The target is a putative beta-lactamase-inhibitor-like PepSY-like domain-containing protein from Flavobacterium.

Target sequence: MKKSVMAIMVAFTSIMMSCAQEKKVPQNVRNAFEKAHPNVKVSWDVEKDGYEAEFEINGKDASENYDFEGNKTASEIEISENELPQSVLTYLTKEYPKSKVSETAKITDIQQAVTYEVELKIDGKKQDLLFNSSGEFLKIVGVE

Starting minibinder sequence: NEAERRIREEISELKAQVKILRRRLRKDDVPPERAMRIFRAIIFLRREIEKLKAMLKKIRAQQ

Here is the predicted structure of the unmutated complex.
């Protein structure tokens, strides 16, 4: 009963926040998202240089960035480990043999450059690693 | 033009890091101390992006 009431209140708050942010997002931007992702629930953030759409694809988190003209400028989509370049998997086995992969994502920018992100869990702590399109290690993102 | 390309690539990488950090705030059950560090990291990265954008604008003005 307490969980049911709390779940309803959280869902209601999220819906109201999503509607308020959507109204601040121009129609051309909202239309661009709807065309690309028909009938998908979206939550919008307004940024200094554009807008970020937050949504899900098959239960996996995704986000897309749009400029003021409604052009998509970046995306981040959760992928399966199988979609990583082999060189990434080889690097993880060699450099992080005791880690467990908890999430992987593909990030595409306005220039169509692809970056891969791998979240590792090591001794209960999470660490995000970034790789270029060829699967070469770039850096560690986020400290914990 | 090589300088322009390198600056564009660096901006792209920094933006990717911002997206990852924002996702961690949305998806993870983030304790307040970690959330504060993530917010600070995002602010720093956005500042660096703006510096690089200013540099790119100067280079493009020179052709």
């Amino acid at each position: 009963m307490k969980k049911s009431v709390m779940a309803i209140m959280v869902a209601f708050t999220s819906i109201m926040m999503s509607c308020a942010q959507e109204k601040k997002v121009p129609q051309n931007v909202r239309n661009a998202f709807e065309k690309a992702h028909p009938n998908v629930k979206v939550s919008w953030d307004v940024e200094k240089d554009g807008y970020e759409a937050e949504f899900e694809i098959n239960g996996k988190d995704a986000s897309e960035n749009y400029d003021f003209e409604g052009n998509k400028t970046a995306s981040e989509i959760e992928i399966s480990e199988n979609e990583l370049p082999q060189s990434v998997l080889t690097y993880l086995t060699k450099e992080y043999p005791k880690s467990k992969v908890s999430e992987t994502a593909k990030i595409t920018d306005i220039q169509q450059a692809v970056t891969y992100e791998v979240e590792l869990k090591i001794d209960g702590k999470k660490q995000d690693l970034l790789f270029n399109s060829s699967g070469e290690f770039l850096k560690i993102v986020g400290v914990e | 033009n090589e300088a322009e390309r390198r600056i564009r690539e660096e901006i792209s990488e920094l933006k990717a890091q911002v997206k990852i950090l924002r996702r961690r705030l949305r998806k993870d059950d983030v304790p307040p101390e970690r959330a504060m560090r993530i917010f600070r990291a995002i602010i720093f990265l956005r500042r660096e992006i703006e510096k690089l954008k200013a540099m790119l604008k100067k280079i493009r003005a020179q052709q």

All structures and changes in binding described here are computational predictions, not laboratory measurements.

Trial 1 combines R26->M and D28->L. Binder R26, in helix 1, forms a salt bridge with target E54, while D28, in the loop, sits near the like charge of target E119. The modelled interaction gets weaker. The variant cannot be placed reliably on the target, so its contacts are unknown, but losing the salt bridge may cost more than relieving the repulsion gains.

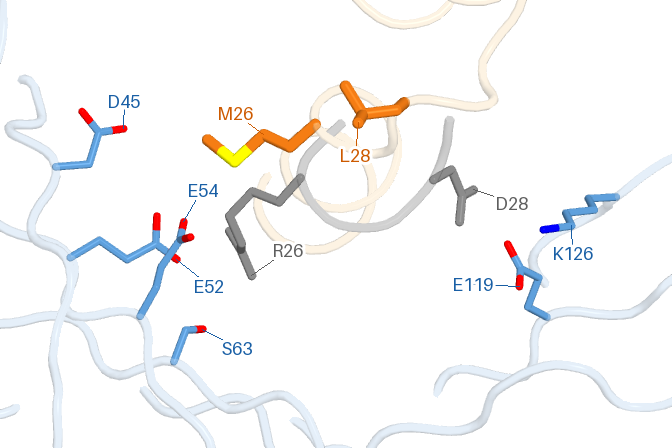
R26->M and D28->L near target E54 and E119, with old side chains in gray, new ones in orange and target residues in blue. These views use one predicted model apiece and draw its polar contacts as dashes; only those that persist from model to model count as bonds in the text.

Trial 2 makes R46->Y in helix 2, where the arginine pairs with target E47. The modelled interaction gets stronger, and the variant becomes the current lead. Y46 hydrogen-bonds to E47 and rests against target K48. A neutral, polar ring plausibly suits these adjacent opposite charges better than arginine does.

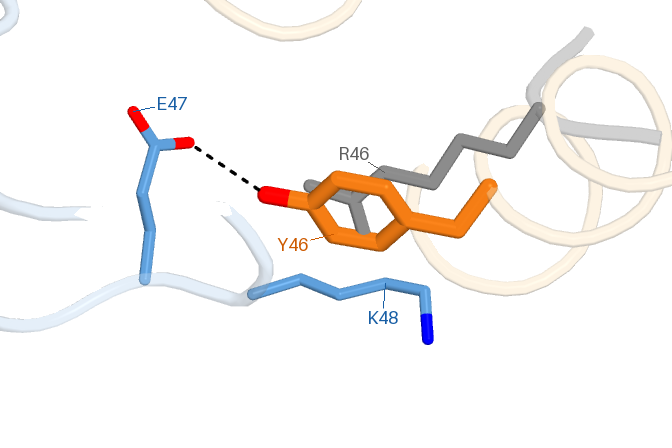
R46->Y beside target E47 and K48.

Trial 3 introduces Q17->W and I20->R in helix 1. Q17 lies against target L130, K139 and V141, and I20 against target I107, E117, D128 and L130. The result is a far weaker modelled interaction, with no dependable binding arrangement. Two larger side chains may crowd the helix off the target's strands, though neither mutation can be singled out.

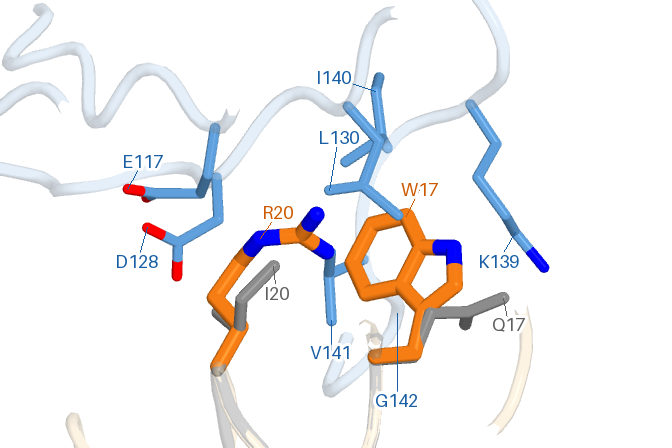
Q17->W and I20->R, overlaid on the earlier design's pose, near target E117, D128, L130, K139 and V141.

Trial 4 pairs R26->N with K53->N. In the current lead, R26 forms salt bridges with target E52 and E54, and K53, in helix 2, with target D49. The modelled interaction weakens. N26 only grazes target D45 and E54, and N53 has no lasting contact. Asparagine probably lacks the reach and charge for these acidic partners, but the share of each site is unresolved.

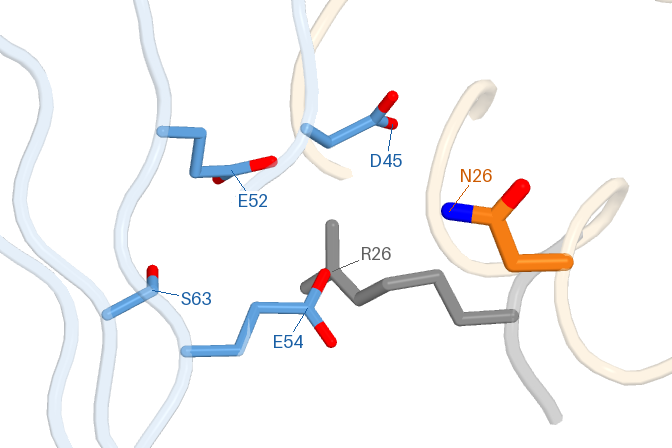
R26->N with target D45, E52, E54 and S63.

Trial 5 tests F39->N, at a helix 2 position without a stable target contact. The modelled interaction is essentially unchanged, and the mutation is not kept. N39 finds no partner either, suggesting that this position contributes little.

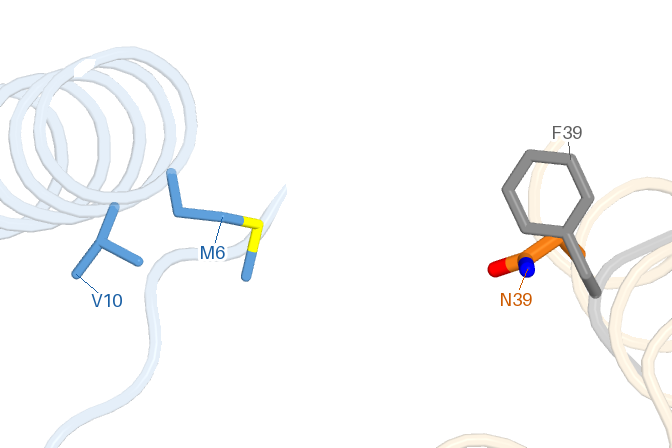
F39->N with target M6 and V10.

Trial 6 makes R37->K and F44->R in helix 2. R37 brushes target V143 and E144, whereas F44 has no consistent contact. Together they strengthen the modelled interaction, and both are carried forward. K37 settles against target V143, R44 remains unengaged, and binder E13 gains packing against target K139. Better packing or extra positive charge near an acidic target could be responsible.

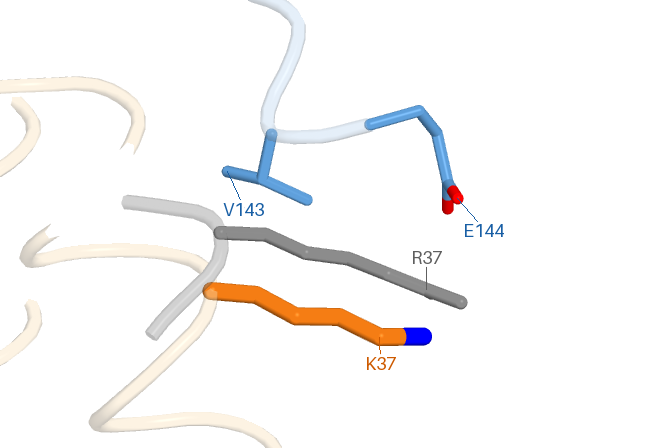
R37->K beside target V143 and E144.

Trial 7 combines E13->D and K19->Y in helix 1. E13 touches target L138 and pairs with K139. Binder K19 forms a salt bridge with target E52, hydrogen-bonds to S63 and N65, and lies along S75 and E76. The modelled interaction becomes much weaker. D13 holds no steady contact, and Y19 meets target E76 and I107 without the lysine's polar bonds. Binder I20 and R23 also lose contacts, so the pair may disturb the seating of the helix.

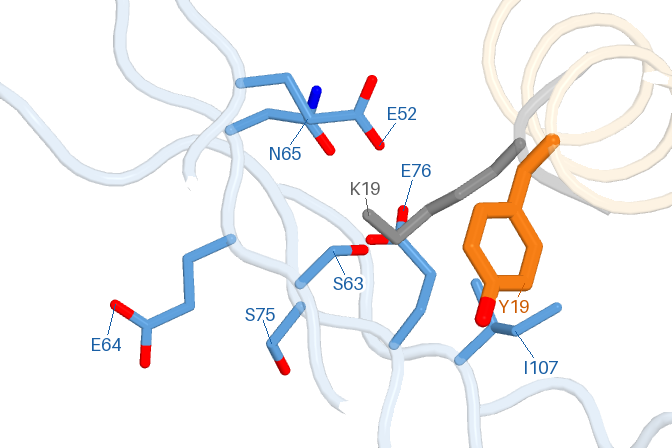
K19->Y among target E52, S63, N65, E76 and I107.

Trial 8 makes R8->K early in helix 1, where the arginine just reaches target Q111. No appreciable change in the modelled interaction follows, and the current lead stays. K8 makes the same glancing contact, as might be expected of a conservative exchange at the edge of an interface.

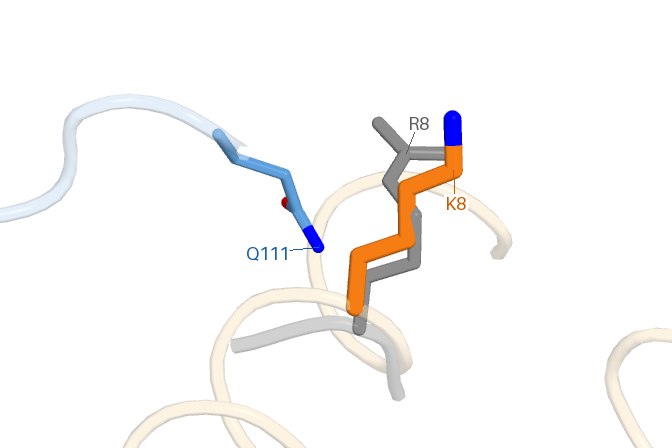
R8->K beside target Q111.

Trial 9 introduces K15->L in helix 1, replacing a lysine with no regular target partner. The modelled interaction strengthens, and L15 joins the current lead. The leucine packs against target D109, while binder R8 and S12 gain hydrogen bonds to target Q111. A nonpolar side chain may help this end of the helix settle against the target.

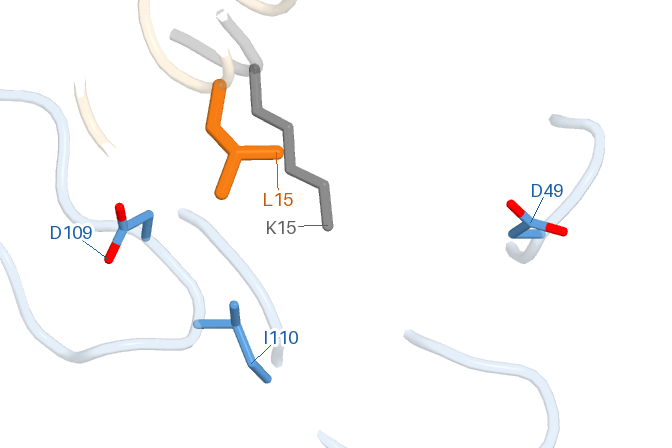
K15->L with target D49, D109 and I110.

Trial 10 tests R24->Y in helix 1, where the arginine bridges to target E119 and D128. This weakens the modelled interaction. Y24 touches and hydrogen-bonds to D128, but the salt bridges are gone. Unlike the mixed charges facing binder position 46, this acidic patch appears to need a positive partner.

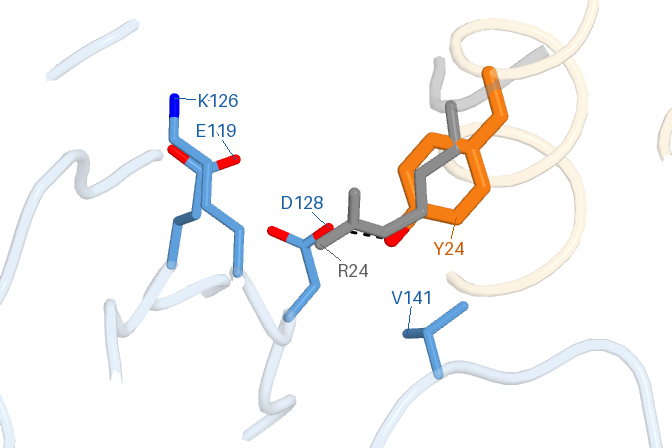
R24->Y with target E119, K126, D128 and V141.

Trial 11 pairs I11->Y with K19->M in helix 1. I11 skims target Q111, and K19 makes its polar bonds to target E52, S63 and N65. The modelled interaction stays about level, and neither mutation is retained. Y11 lightly touches target D109, and M19 lies against target A74, S75 and E76. Methionine packing, or the salt bridges regained by binder E13 and R23, may offset the lost bonds.

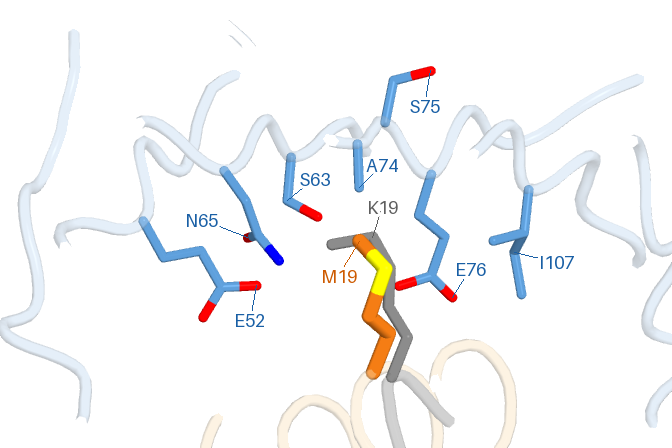
K19->M among target E52, S63, N65, A74, S75 and E76.

Trial 12 repeats K19->M, now with R34->V in helix 2. K19 has the same polar partners, and R34 makes marginal contact with target V143. The modelled interaction comes out weaker. M19 packs as before, V34 has no persistent contact, and binder R24 loses its bridge to target E119. Removing two positive charges may be too costly, or Y11 may have compensated in the previous trial.

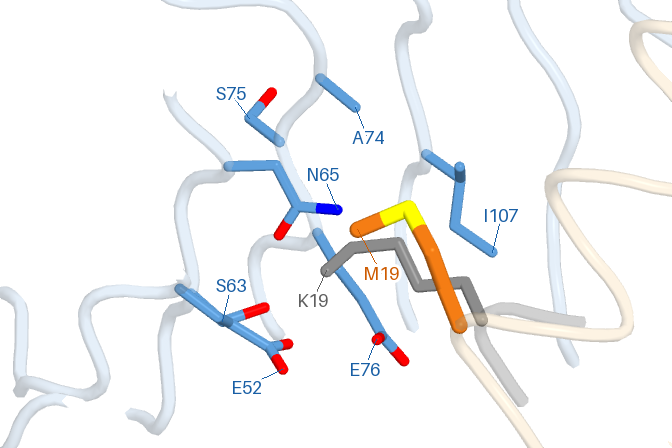
K19->M with target E52, A74, S75, E76 and I107.

Trial 13 makes R26->L alone, replacing the arginine paired with target E52 and E54. A weaker modelled interaction results. L26 touches target M16 instead of the glutamates. With the methionine and asparagine variants, this suggests that position 26 needs a long, positive side chain.

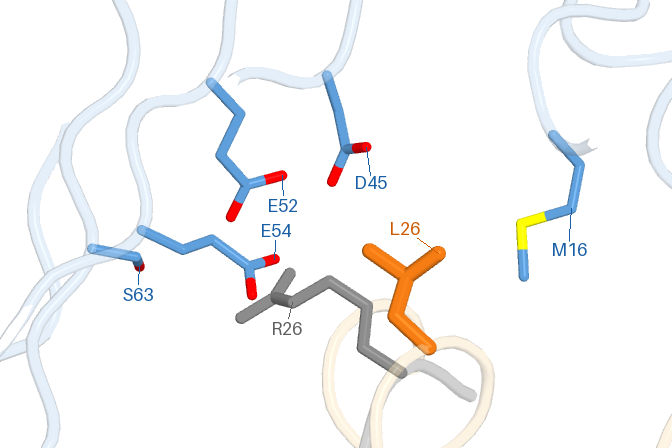
R26->L with target M16, E52 and E54.

Trial 14 isolates E13->D, at a glutamate that rests on target L138 in the current lead. The modelled interaction gets weaker. D13 forms a salt bridge with target K139, so its own contacts do not readily explain the result. The cost may lie in leaving L138, or in contacts lost by binder L15 and R23.

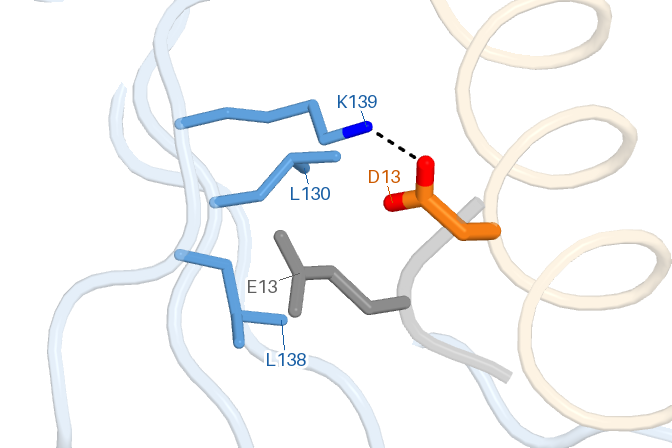
E13->D near target L130, L138 and K139.

Trial 15 combines R8->K and I20->V. R8 now packs against target Q111 and makes a backbone hydrogen bond to it, while I20 contacts target I107, E117, D128, L130 and V141. The modelled interaction grows stronger, and both mutations enter the current lead. K8 preserves the arginine's contacts, V20 keeps target E117, D128 and V141, and binder R23 and R24 gain salt bridges to target E103. The smaller valine may let the helix sit so that these arginines reach further.

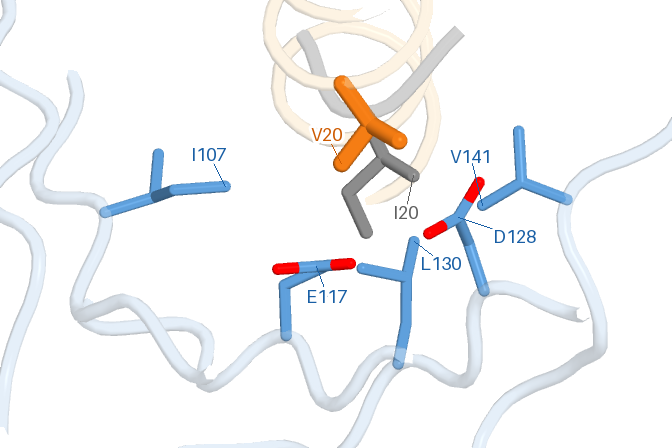
I20->V among target I107, E117, D128, L130 and V141.

Trial 16 tests F39->L, at a phenylalanine that by now leans on target F12. The modelled interaction holds about steady, and F39 stays. L39 loses that contact, which suggests that the aromatic pairing adds little.

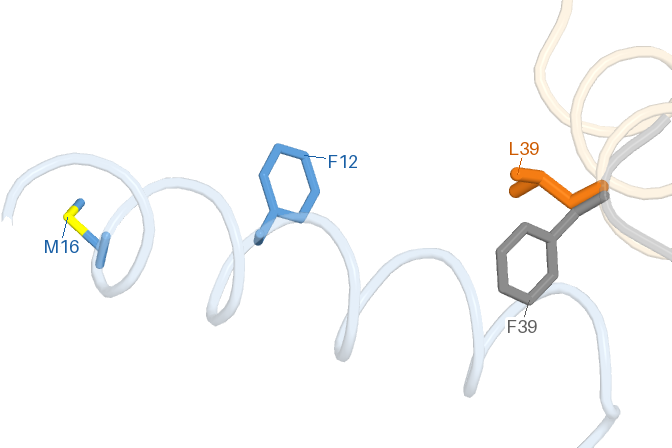
F39->L with target F12 and M16.

Trial 17 makes R22->Y in helix 1, where the arginine forms salt bridges with target D45, E47 and E52. The modelled interaction is about as strong as before, and the mutation is not adopted. Y22 lies against target E47 and hydrogen-bonds to the backbone of K48. The binder shifts, and new contacts from its R23 to target E117 and its R24 to target V141 may balance the losses.

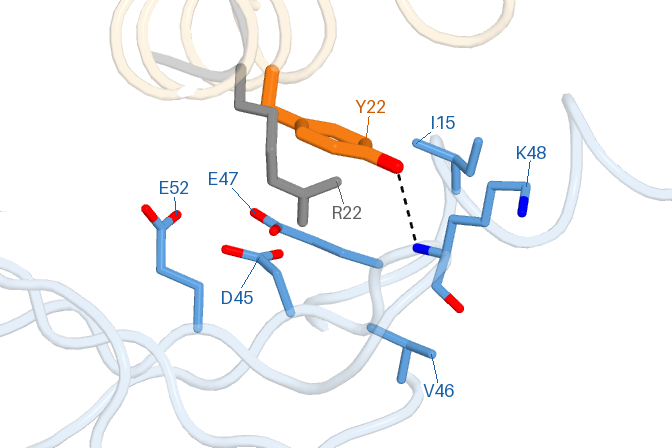
R22->Y near target D45, E47, K48 and E52.

Trial 18 makes the reversal K8->R, at the lysine that packs and hydrogen-bonds with target Q111. The modelled interaction scarcely changes, and the current lead keeps K8. Arginine makes the same contacts, which points to I20->V as the source of the gain in trial 15.

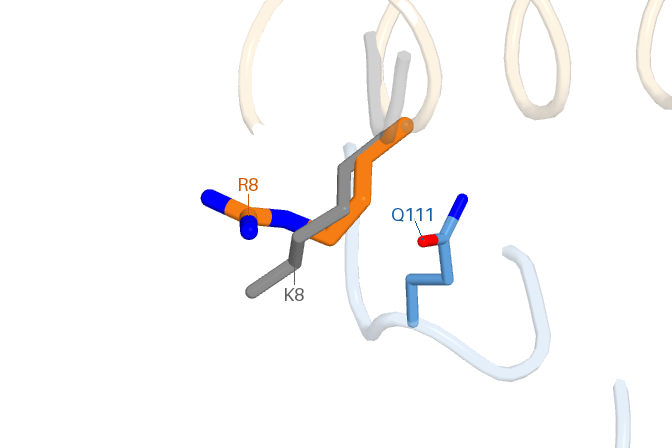
K8->R beside target Q111.

The best design overall is that of trial 15, carrying R8->K, K15->L, I20->V, R37->K, F44->R and R46->Y. Its modelled interaction is far stronger than that of the starting design, and its interface is predicted with confidence.

Final sequence: NEAERRIKEEISELLAQVKVLRRRLRKDDVPPERAMKIFRAIIRLYREIEKLKAMLKKIRAQQ

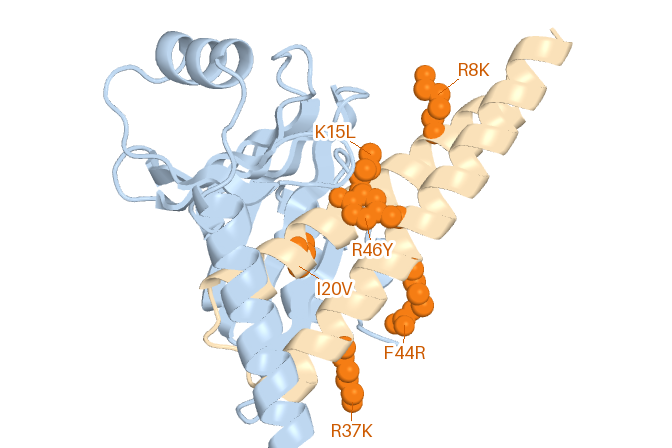
The final complex, with the target in pale blue, the binder in pale orange and side chains that differ from the start as orange spheres.

The predictions favor a binder whose first helix presents long, positive side chains to the target's acidic strands. The clearest cases are binder R24, facing target E103, E117, E119 and D128, and binder R26, facing target E52 and E54. Binder K19, R22, R23 and K27 extend this network, although tyrosine is tolerated at 22, as is methionine at 19 in one of two combinations. Among these charges, the predictions favor modest nonpolar residues, with leucine at 15 and valine at 20. In helix 2 they favor tyrosine at 46, against target E47 and K48, and the combination of K37 and R44 near target V143. Position 8 accepts lysine or arginine, and position 39 is indifferent to the substitutions tried. The changes to avoid, as modelled, are neutral residues at 24 or 26, shortening E13 to aspartate, and enlarging 17 and 20 together. Tyrosine at 19 is also suspect, though it is tested only alongside D13.